The binder covers a surface of DivK, a polar-differentiation response regulator from Betaproteobacteria, made of two helices and their neighboring loops, where hydrophobic side chains lie among charged ones. Every structure and every effect on binding described here is a computer prediction, with nothing measured.

The target sequence is MGRRLLLVEDDERSRRLLVDVLGYYGFEVVSVGSGEEAIEVARRSLPDAALLDIQLPGISGFEVLAALRSMQGTDRLPILAVTASVMHEERARILEAGFDAYVPKPVNIRELTELLQRLLPESGPHDRG

The starting minibinder is MSREEFDEAFAYFLAFVYGDPEARRRFWEIIRANGFSSAREFLRRLPPDLRAILERYLEEARQ

Computed backbone of the complex, before any changes:
């Protein structure tokens, strides 16, 4: 039952802060500053979920998504898009591209952690209550 | 302060320590409307370990 997150965020301060906050909530975060690094890290060891900023310098979050989905064993890998956009067209584009969800900026930590908990198994099977 | 208002204030707090001035304005609007007089007072609503993390980032933002 893994809680390893791949976080792709080009801003170093944002990256450090999110790593620490998500770590407080029990996630093990591997963070990188570029889409190219994200692909390299994932090839070596798949995360349990990925959180991709859509707007990255160099290759975009959409290009990272495509690369991750091309790897073996990623069909069910939860991949979430982080976006500043609230426009309906951009949300539809995100889901159509194959992201499992989007996370609007500014990031609501409660909503993000609850979403991750739903997408990631945390403990054994639900037993009789 | 409602749970939704708290979550919104928290999200804007995180964005303003990255240096987003619009997020700073939105954060202050929410917390002042709810009777807080400082960011540190708002952070006291967080669990101690999380508060300590965020206070460190708040101090770094002043540099």
């Amino acid at each position: 039952m893994g809680r390893r997150l791949l976080l792709v965020e080009d801003d170093e301060r944002s990256r450090r802060l999110l790593v620490d906050v998500l770590g407080y909530y029990g996630f093990e975060v591997v963070s990188v500053g570029s889409g190219e690094e994200a692909i390299e890290v994932a090839r070596r060891s798949l995360p349990d979920a990925a959180l991709l900023d859509i707007q990255l310098p160099g290759i975009s979050g959409f290009e990272v998504l495509a690369a991750l989905r091309s790897m073996q064993g990623t069909d069910r890998l939860p991949i979430l898009a982080v976006t500043a956009s609230v426009m309906h067209e951009e949300r539809a584009r995100i889901l159509e591209a194959g992201f499992d969800a989007y996370v609007p900026k500014p990031v609501n930590i409660r909503e993000l952690t609850e979403l991750l908990q739903r997408l990631l198994p945390e403990s054994g099977p639900h037993d009789r209550g | 302060m409602s749970r939704e208002e708290f979550d919104e204030a928290f999200a804007y707090f995180l964005a303003f320590v990255y240096g987003d001035p619009e997020a700073r304005r939105r954060f202050w609007e929410i917390i002042r409307a709810n009777g807080f007089s400082s960011a540190r007072e708002f952070l006291r609503r967080l669990p101690p370990d999380l508060r300590a993390i965020l206070e460190r980032y708040l101090e770094e933002a002043r540099q």

The binder's first helix lies along target R13, S14, L17, P106, I109 and R110, and its fourth faces target R16, L17, D20, Y24 and Y25. Mutations are always in the binder, and each step is made on the running best and compared with it.

Binder L14, in the first helix, rests against target L17 and I109. True or false: L14->M costs some binding? False; predicted binding improves, and M14 joins the running best. Methionine keeps L17 and trades I109 for V21, so its longer, flexible chain probably suits this hydrophobic patch better.

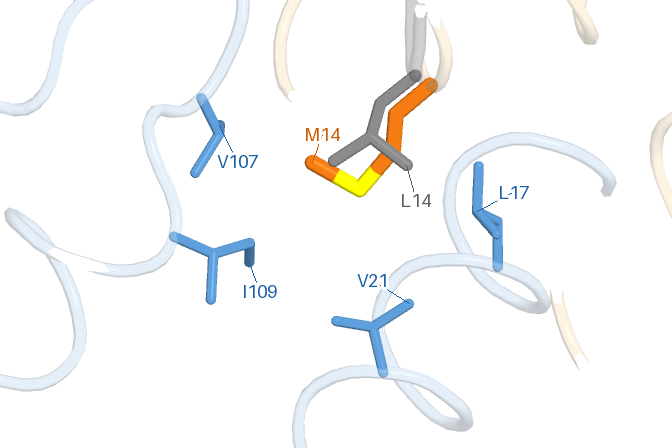
L14->M beside target L17, V21, V107 and I109, with the old side chain gray, the new one orange and target residues blue. Each close-up shows one of several predicted models, with close polar atoms joined by dashes; the description keeps to bonds found in a majority of the models.

Binder F6, in the same helix, has no steady contact with the target. Does F6->I retain, exceed or fall short of the running best's binding? It is predicted to fall short. I6 makes no steady contact either, though binder F10 now reaches target V21. The contacts do not explain the loss.

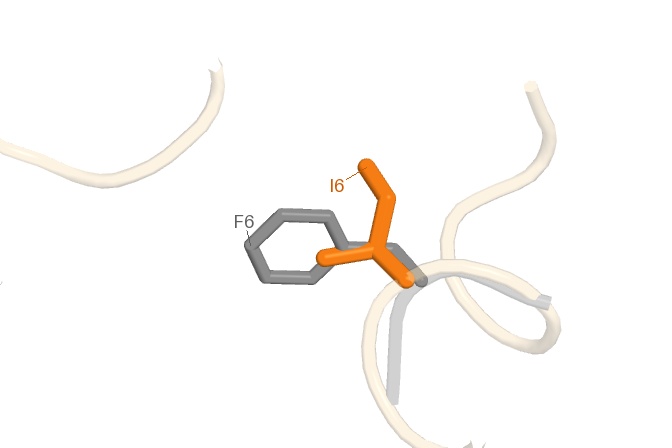
F6->I, with no target residue close enough to draw.

Binder E60, in the fourth helix, forms a salt bridge with target R16. Does the E60->D variant hold on as well as before? No, less well in the model. The shorter aspartate loses the bridge and only grazes target R13. Lost reach may contribute, though one mutation cannot show that the bridge is necessary.

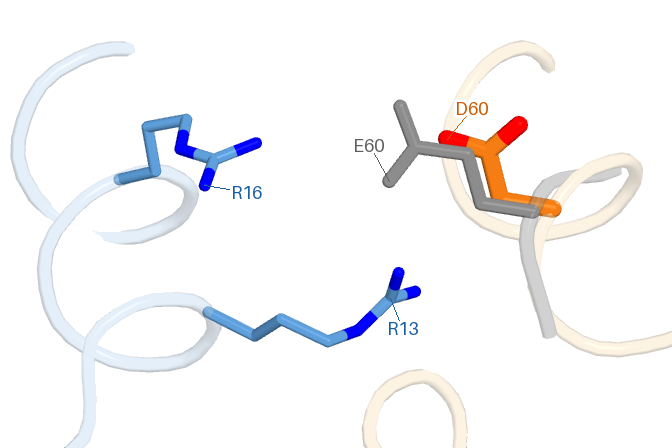
E60->D with target R13 and R16.

Binder E5 has no steady target contact, while Y12 leans on target P106. How should we rate E5->D + Y12->F? Most likely harmful to predicted binding. D5 stays out of contact and F12 still meets P106, so the contacts offer no reason, and neither mutation can be singled out.

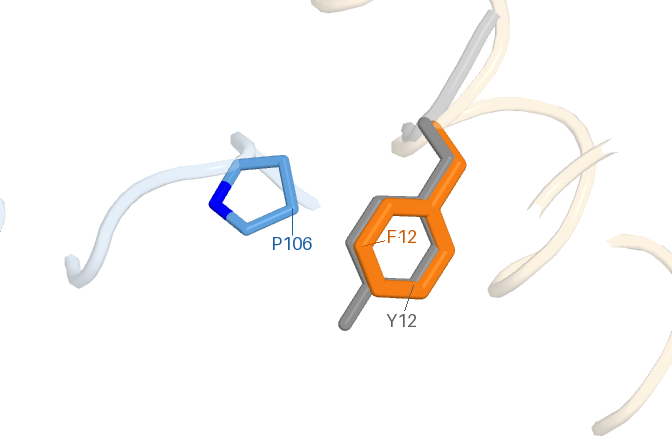
Y12->F beside target P106.

Binder V17, in the first helix, hydrogen-bonds through its backbone to target R13. True or false: V17->N weakens the hold? True, by the prediction. The backbone bond survives, so the cause may lie in the side chain, since asparagine is more polar than valine and a poor helix former.

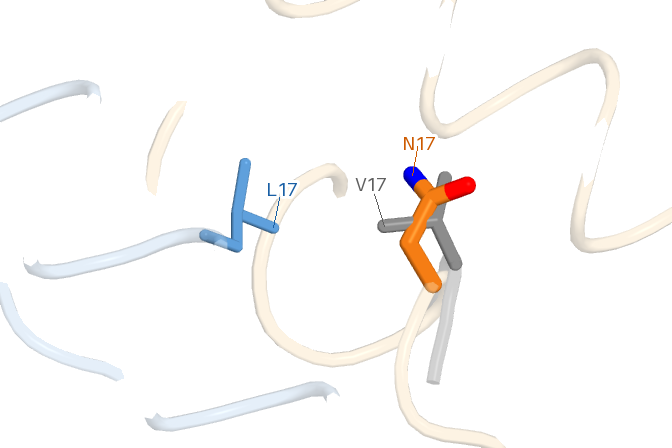
V17->N near target L17.

Take V17 again, with its bond to R13, along with binder D49, which lies against target Y24. Where does V17->Q + D49->Y stand against the running best? Its computed binding falls far short. Q17 has no steady contact, Y49 stays on Y24, and binder L54 settles against target L17. Polarity at position 17 may again be unwelcome, but the bulky tyrosine could equally be responsible.

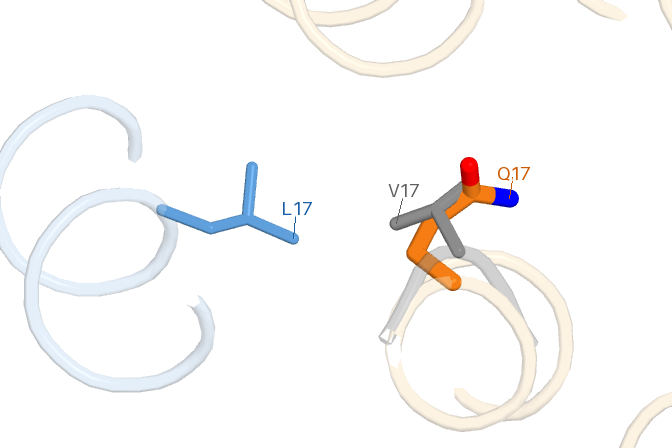
V17->Q near target L17.

Binder Y18 touches target R13 and S14. Binder Y57 lies against target R16, L17 and D20, hydrogen-bonding to D20 and to the backbone of R16 and L17. Does Y18->V + Y57->H hold on as well? Yes, and far better in the prediction, so both mutations enter the running best. V18 keeps R13 and S14 and adds L17. H57 keeps its packing with R16 and L17 and its hydrogen bond to D20, but the bonds to the target backbone go, as does binder V17's bond to R13. Smaller side chains may let the helices seat more comfortably around L17, though the credit cannot be divided.

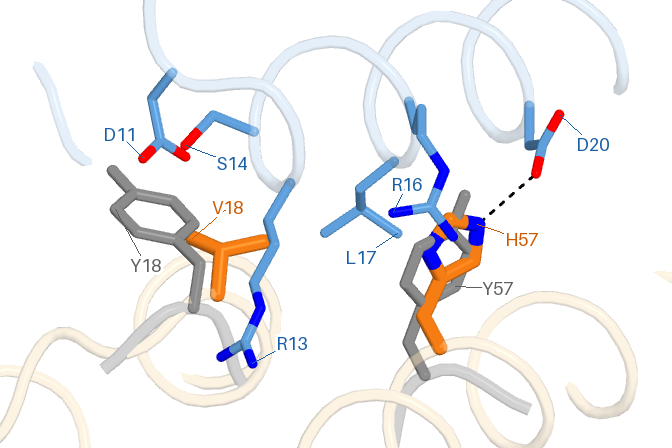
Y18->V + Y57->H among target D11, R13, S14, R16, L17 and D20.

Binder A11 sits against target P106, and V18 against R13, S14 and L17. What is the verdict on A11->G + V18->I? Probably harmful, in the model. I18 keeps the same partners, while G11 only brushes P106 and V107. Glycine gives up a methyl group and tends to loosen a helix, a plausible cause, although the larger isoleucine may share the blame.

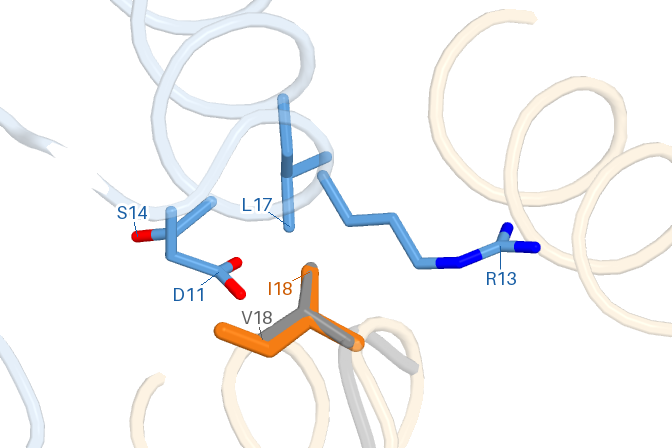
V18->I with target D11, R13, S14 and L17.

Return to binder Y12, on target P106, and E60, bridged to target R16. True or false: Y12->F + E60->Q costs binding? False; predicted binding is about the same, and the running best stands. F12 keeps P106, and Q60 has no steady contact. The bridge therefore looks dispensable here, and its loss alone is a doubtful explanation for the earlier result with aspartate.

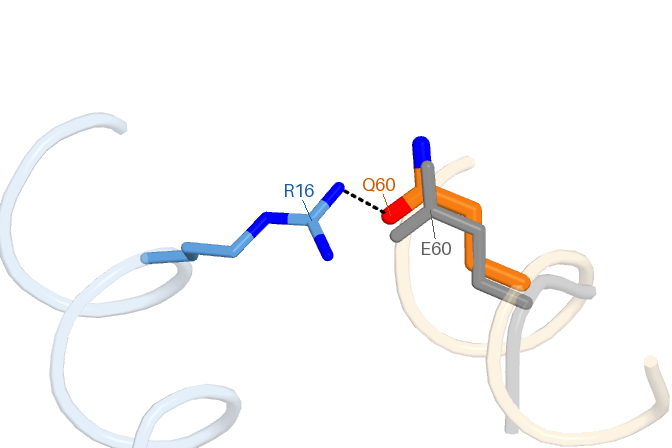
E60->Q near target R16.

In the fourth helix, binder D49 touches target Y24, and L50 nestles against V21, Y24 and Y25. Does D49->Q + L50->F match, beat or trail the running best? It trails in computed binding. F50 keeps leucine's partners, but Q49 only skims Y24, and binder P47 loses that tyrosine. The larger ring may push this end of the binder away, though either mutation could weaken the packing.

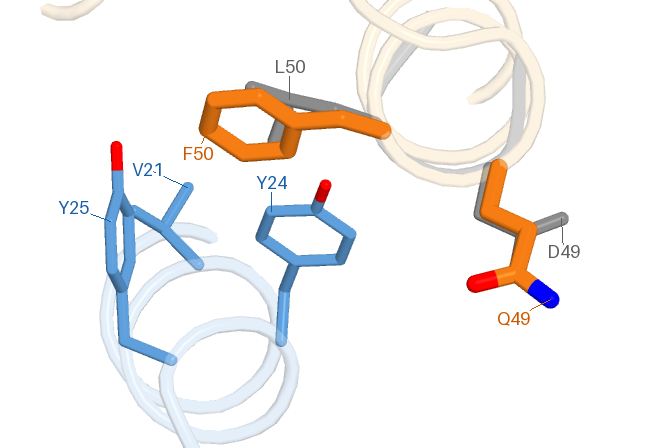
D49->Q + L50->F with target V21, Y24 and Y25.

Binder M14 contacts target L17 and V21, and binder I53 rests on target D20. Is the hold as good with M14->Q + I53->V? No, it is predicted to be far weaker. Both new residues keep the old partners, while target V21 gains binder F10 and loses L50. A polar amide on a hydrophobic patch is a likely liability, but the smaller valine is not tested separately.

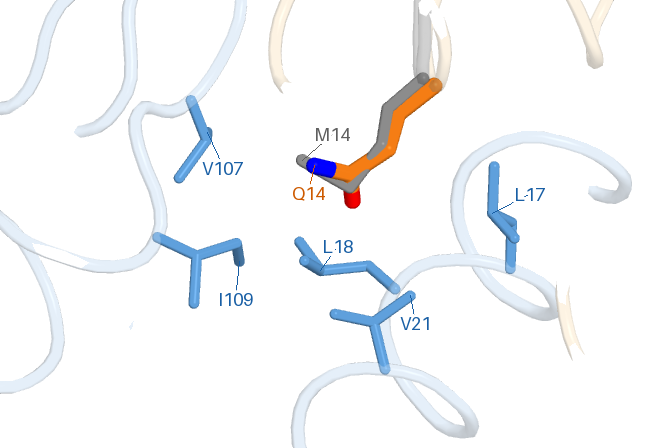
M14->Q among target L17, L18, V21, V107 and I109.

Binder D7 lies against target R110 and forms a salt bridge with it, and Y12 meets target P106. How does D7->L + Y12->Q rate? Very harmful, by the prediction. The model cannot place this variant reliably, so its contacts are unknown. Removing both an opposite charge for R110 and a ring against proline may leave the first helix poorly anchored.

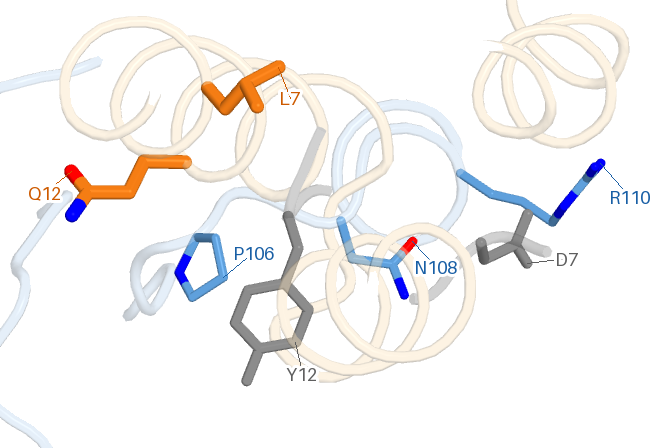
D7->L + Y12->Q, laid onto the earlier design's pose, with target P106, N108 and R110.

Binder L54, in the fourth helix, makes only glancing contact with target L17 and V21. True or false: L54->I loses binding? False; modelled binding is retained, and the running best keeps its leucine. I54 touches the same residues just as lightly, which may be why the change of branching matters little.

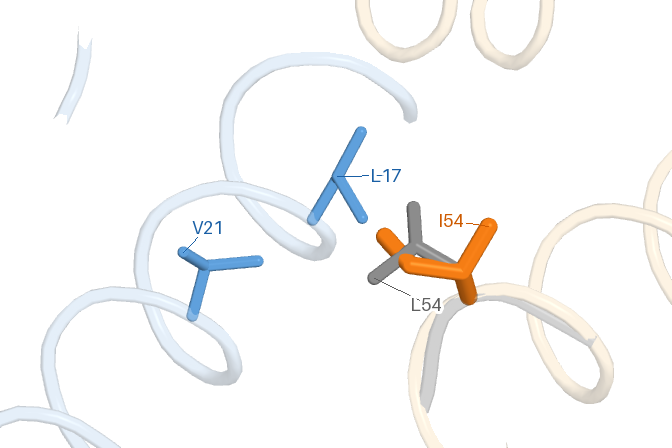
L54->I near target L17 and V21.

Binder M14 touches target L17 and V21, and V18 touches R13, S14 and L17. Does M14->L + V18->Y, which restores the starting residues, retain, exceed or fall short of the running best's binding? It falls short in the prediction. L14 swaps V21 for I109, Y18 keeps valine's partners, and binder V17 now meets L17. This fits the earlier preference for methionine, but leaves the separate effect of position 18 open.

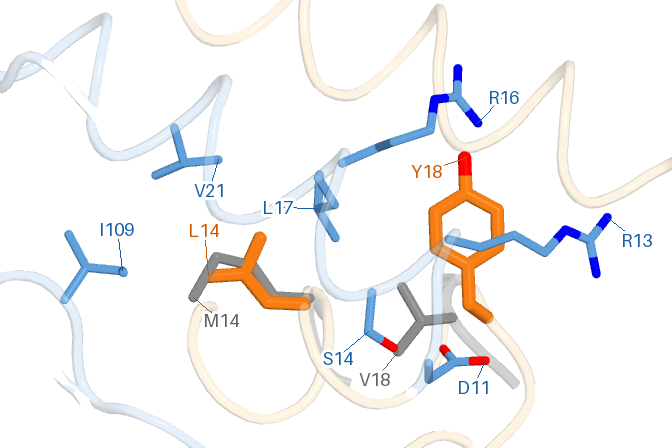
M14->L + V18->Y among target R13, S14, L17, V21 and I109.

Binder L50 contacts target V21, Y24 and Y25, and binder R56 forms a salt bridge with target D20. Does L50->I + R56->M hold on as well? Yes, about as well in the model, and the running best is unchanged. I50 keeps both tyrosines but loses V21, and M56 only grazes D20. Neither lost interaction appears essential, perhaps because binder I53 and H57 already engage D20 and M14 covers V21.

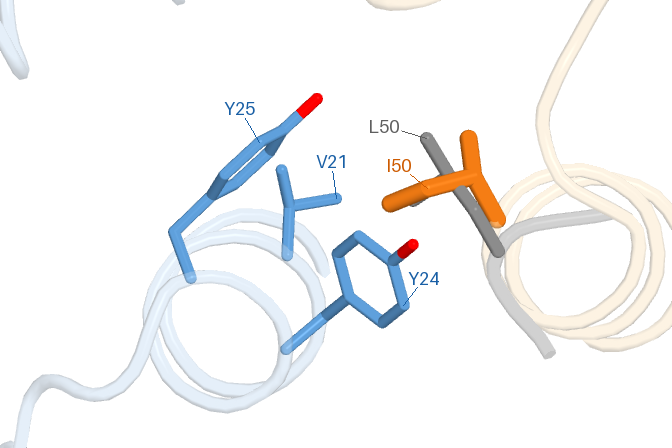
L50->I with target V21, Y24 and Y25.

Consider binder R56 alone, with its bridge to target D20. How would you rate R56->K? Most likely neutral for predicted binding, so arginine stays. Lysine preserves the charge and the bridge, at a position that seems tolerant anyway.

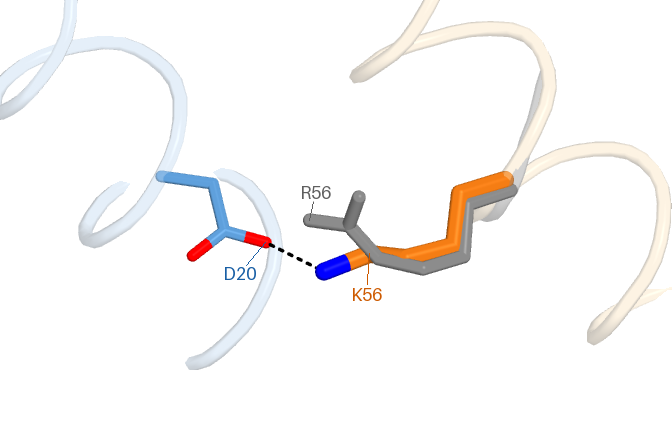
R56->K beside target D20.

The best design overall carries L14->M + Y18->V + Y57->H. Its modelled interface is confident, and its predicted binding is far better than the starting design's.

Its sequence is MSREEFDEAFAYFMAFVVGDPEARRRFWEIIRANGFSSAREFLRRLPPDLRAILERHLEEARQ

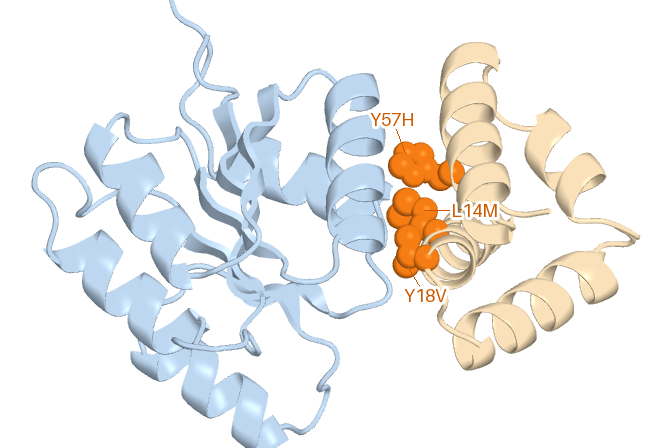
The final complex, with the target pale blue, the binder pale orange and the side chains that differ from the start as orange spheres.

What, then, does this target want? The predictions favor hydrophobic cover for target L17 and V21, with flexible methionine at binder position 14, and compact valine at 18 paired with histidine at 57, which hydrogen-bonds to target D20. Along the first helix, they favor keeping binder D7 opposite target R110, F10 against I109, and A11 and an aromatic residue at 12 against P106. Target Y24 and Y25 appear to suit leucine or isoleucine at binder 50, with P47 and D49 alongside. The salt bridges from binder 56 and 60 look negotiable.

The predictions disfavor isoleucine at binder 6, asparagine at 17 and aspartate at 60. Glycine at 11, glutamine at 14 or 17, bulky rings at 49 or 50, and the joint loss of D7 and the ring at 12 are also best avoided, though that evidence comes only from paired mutations.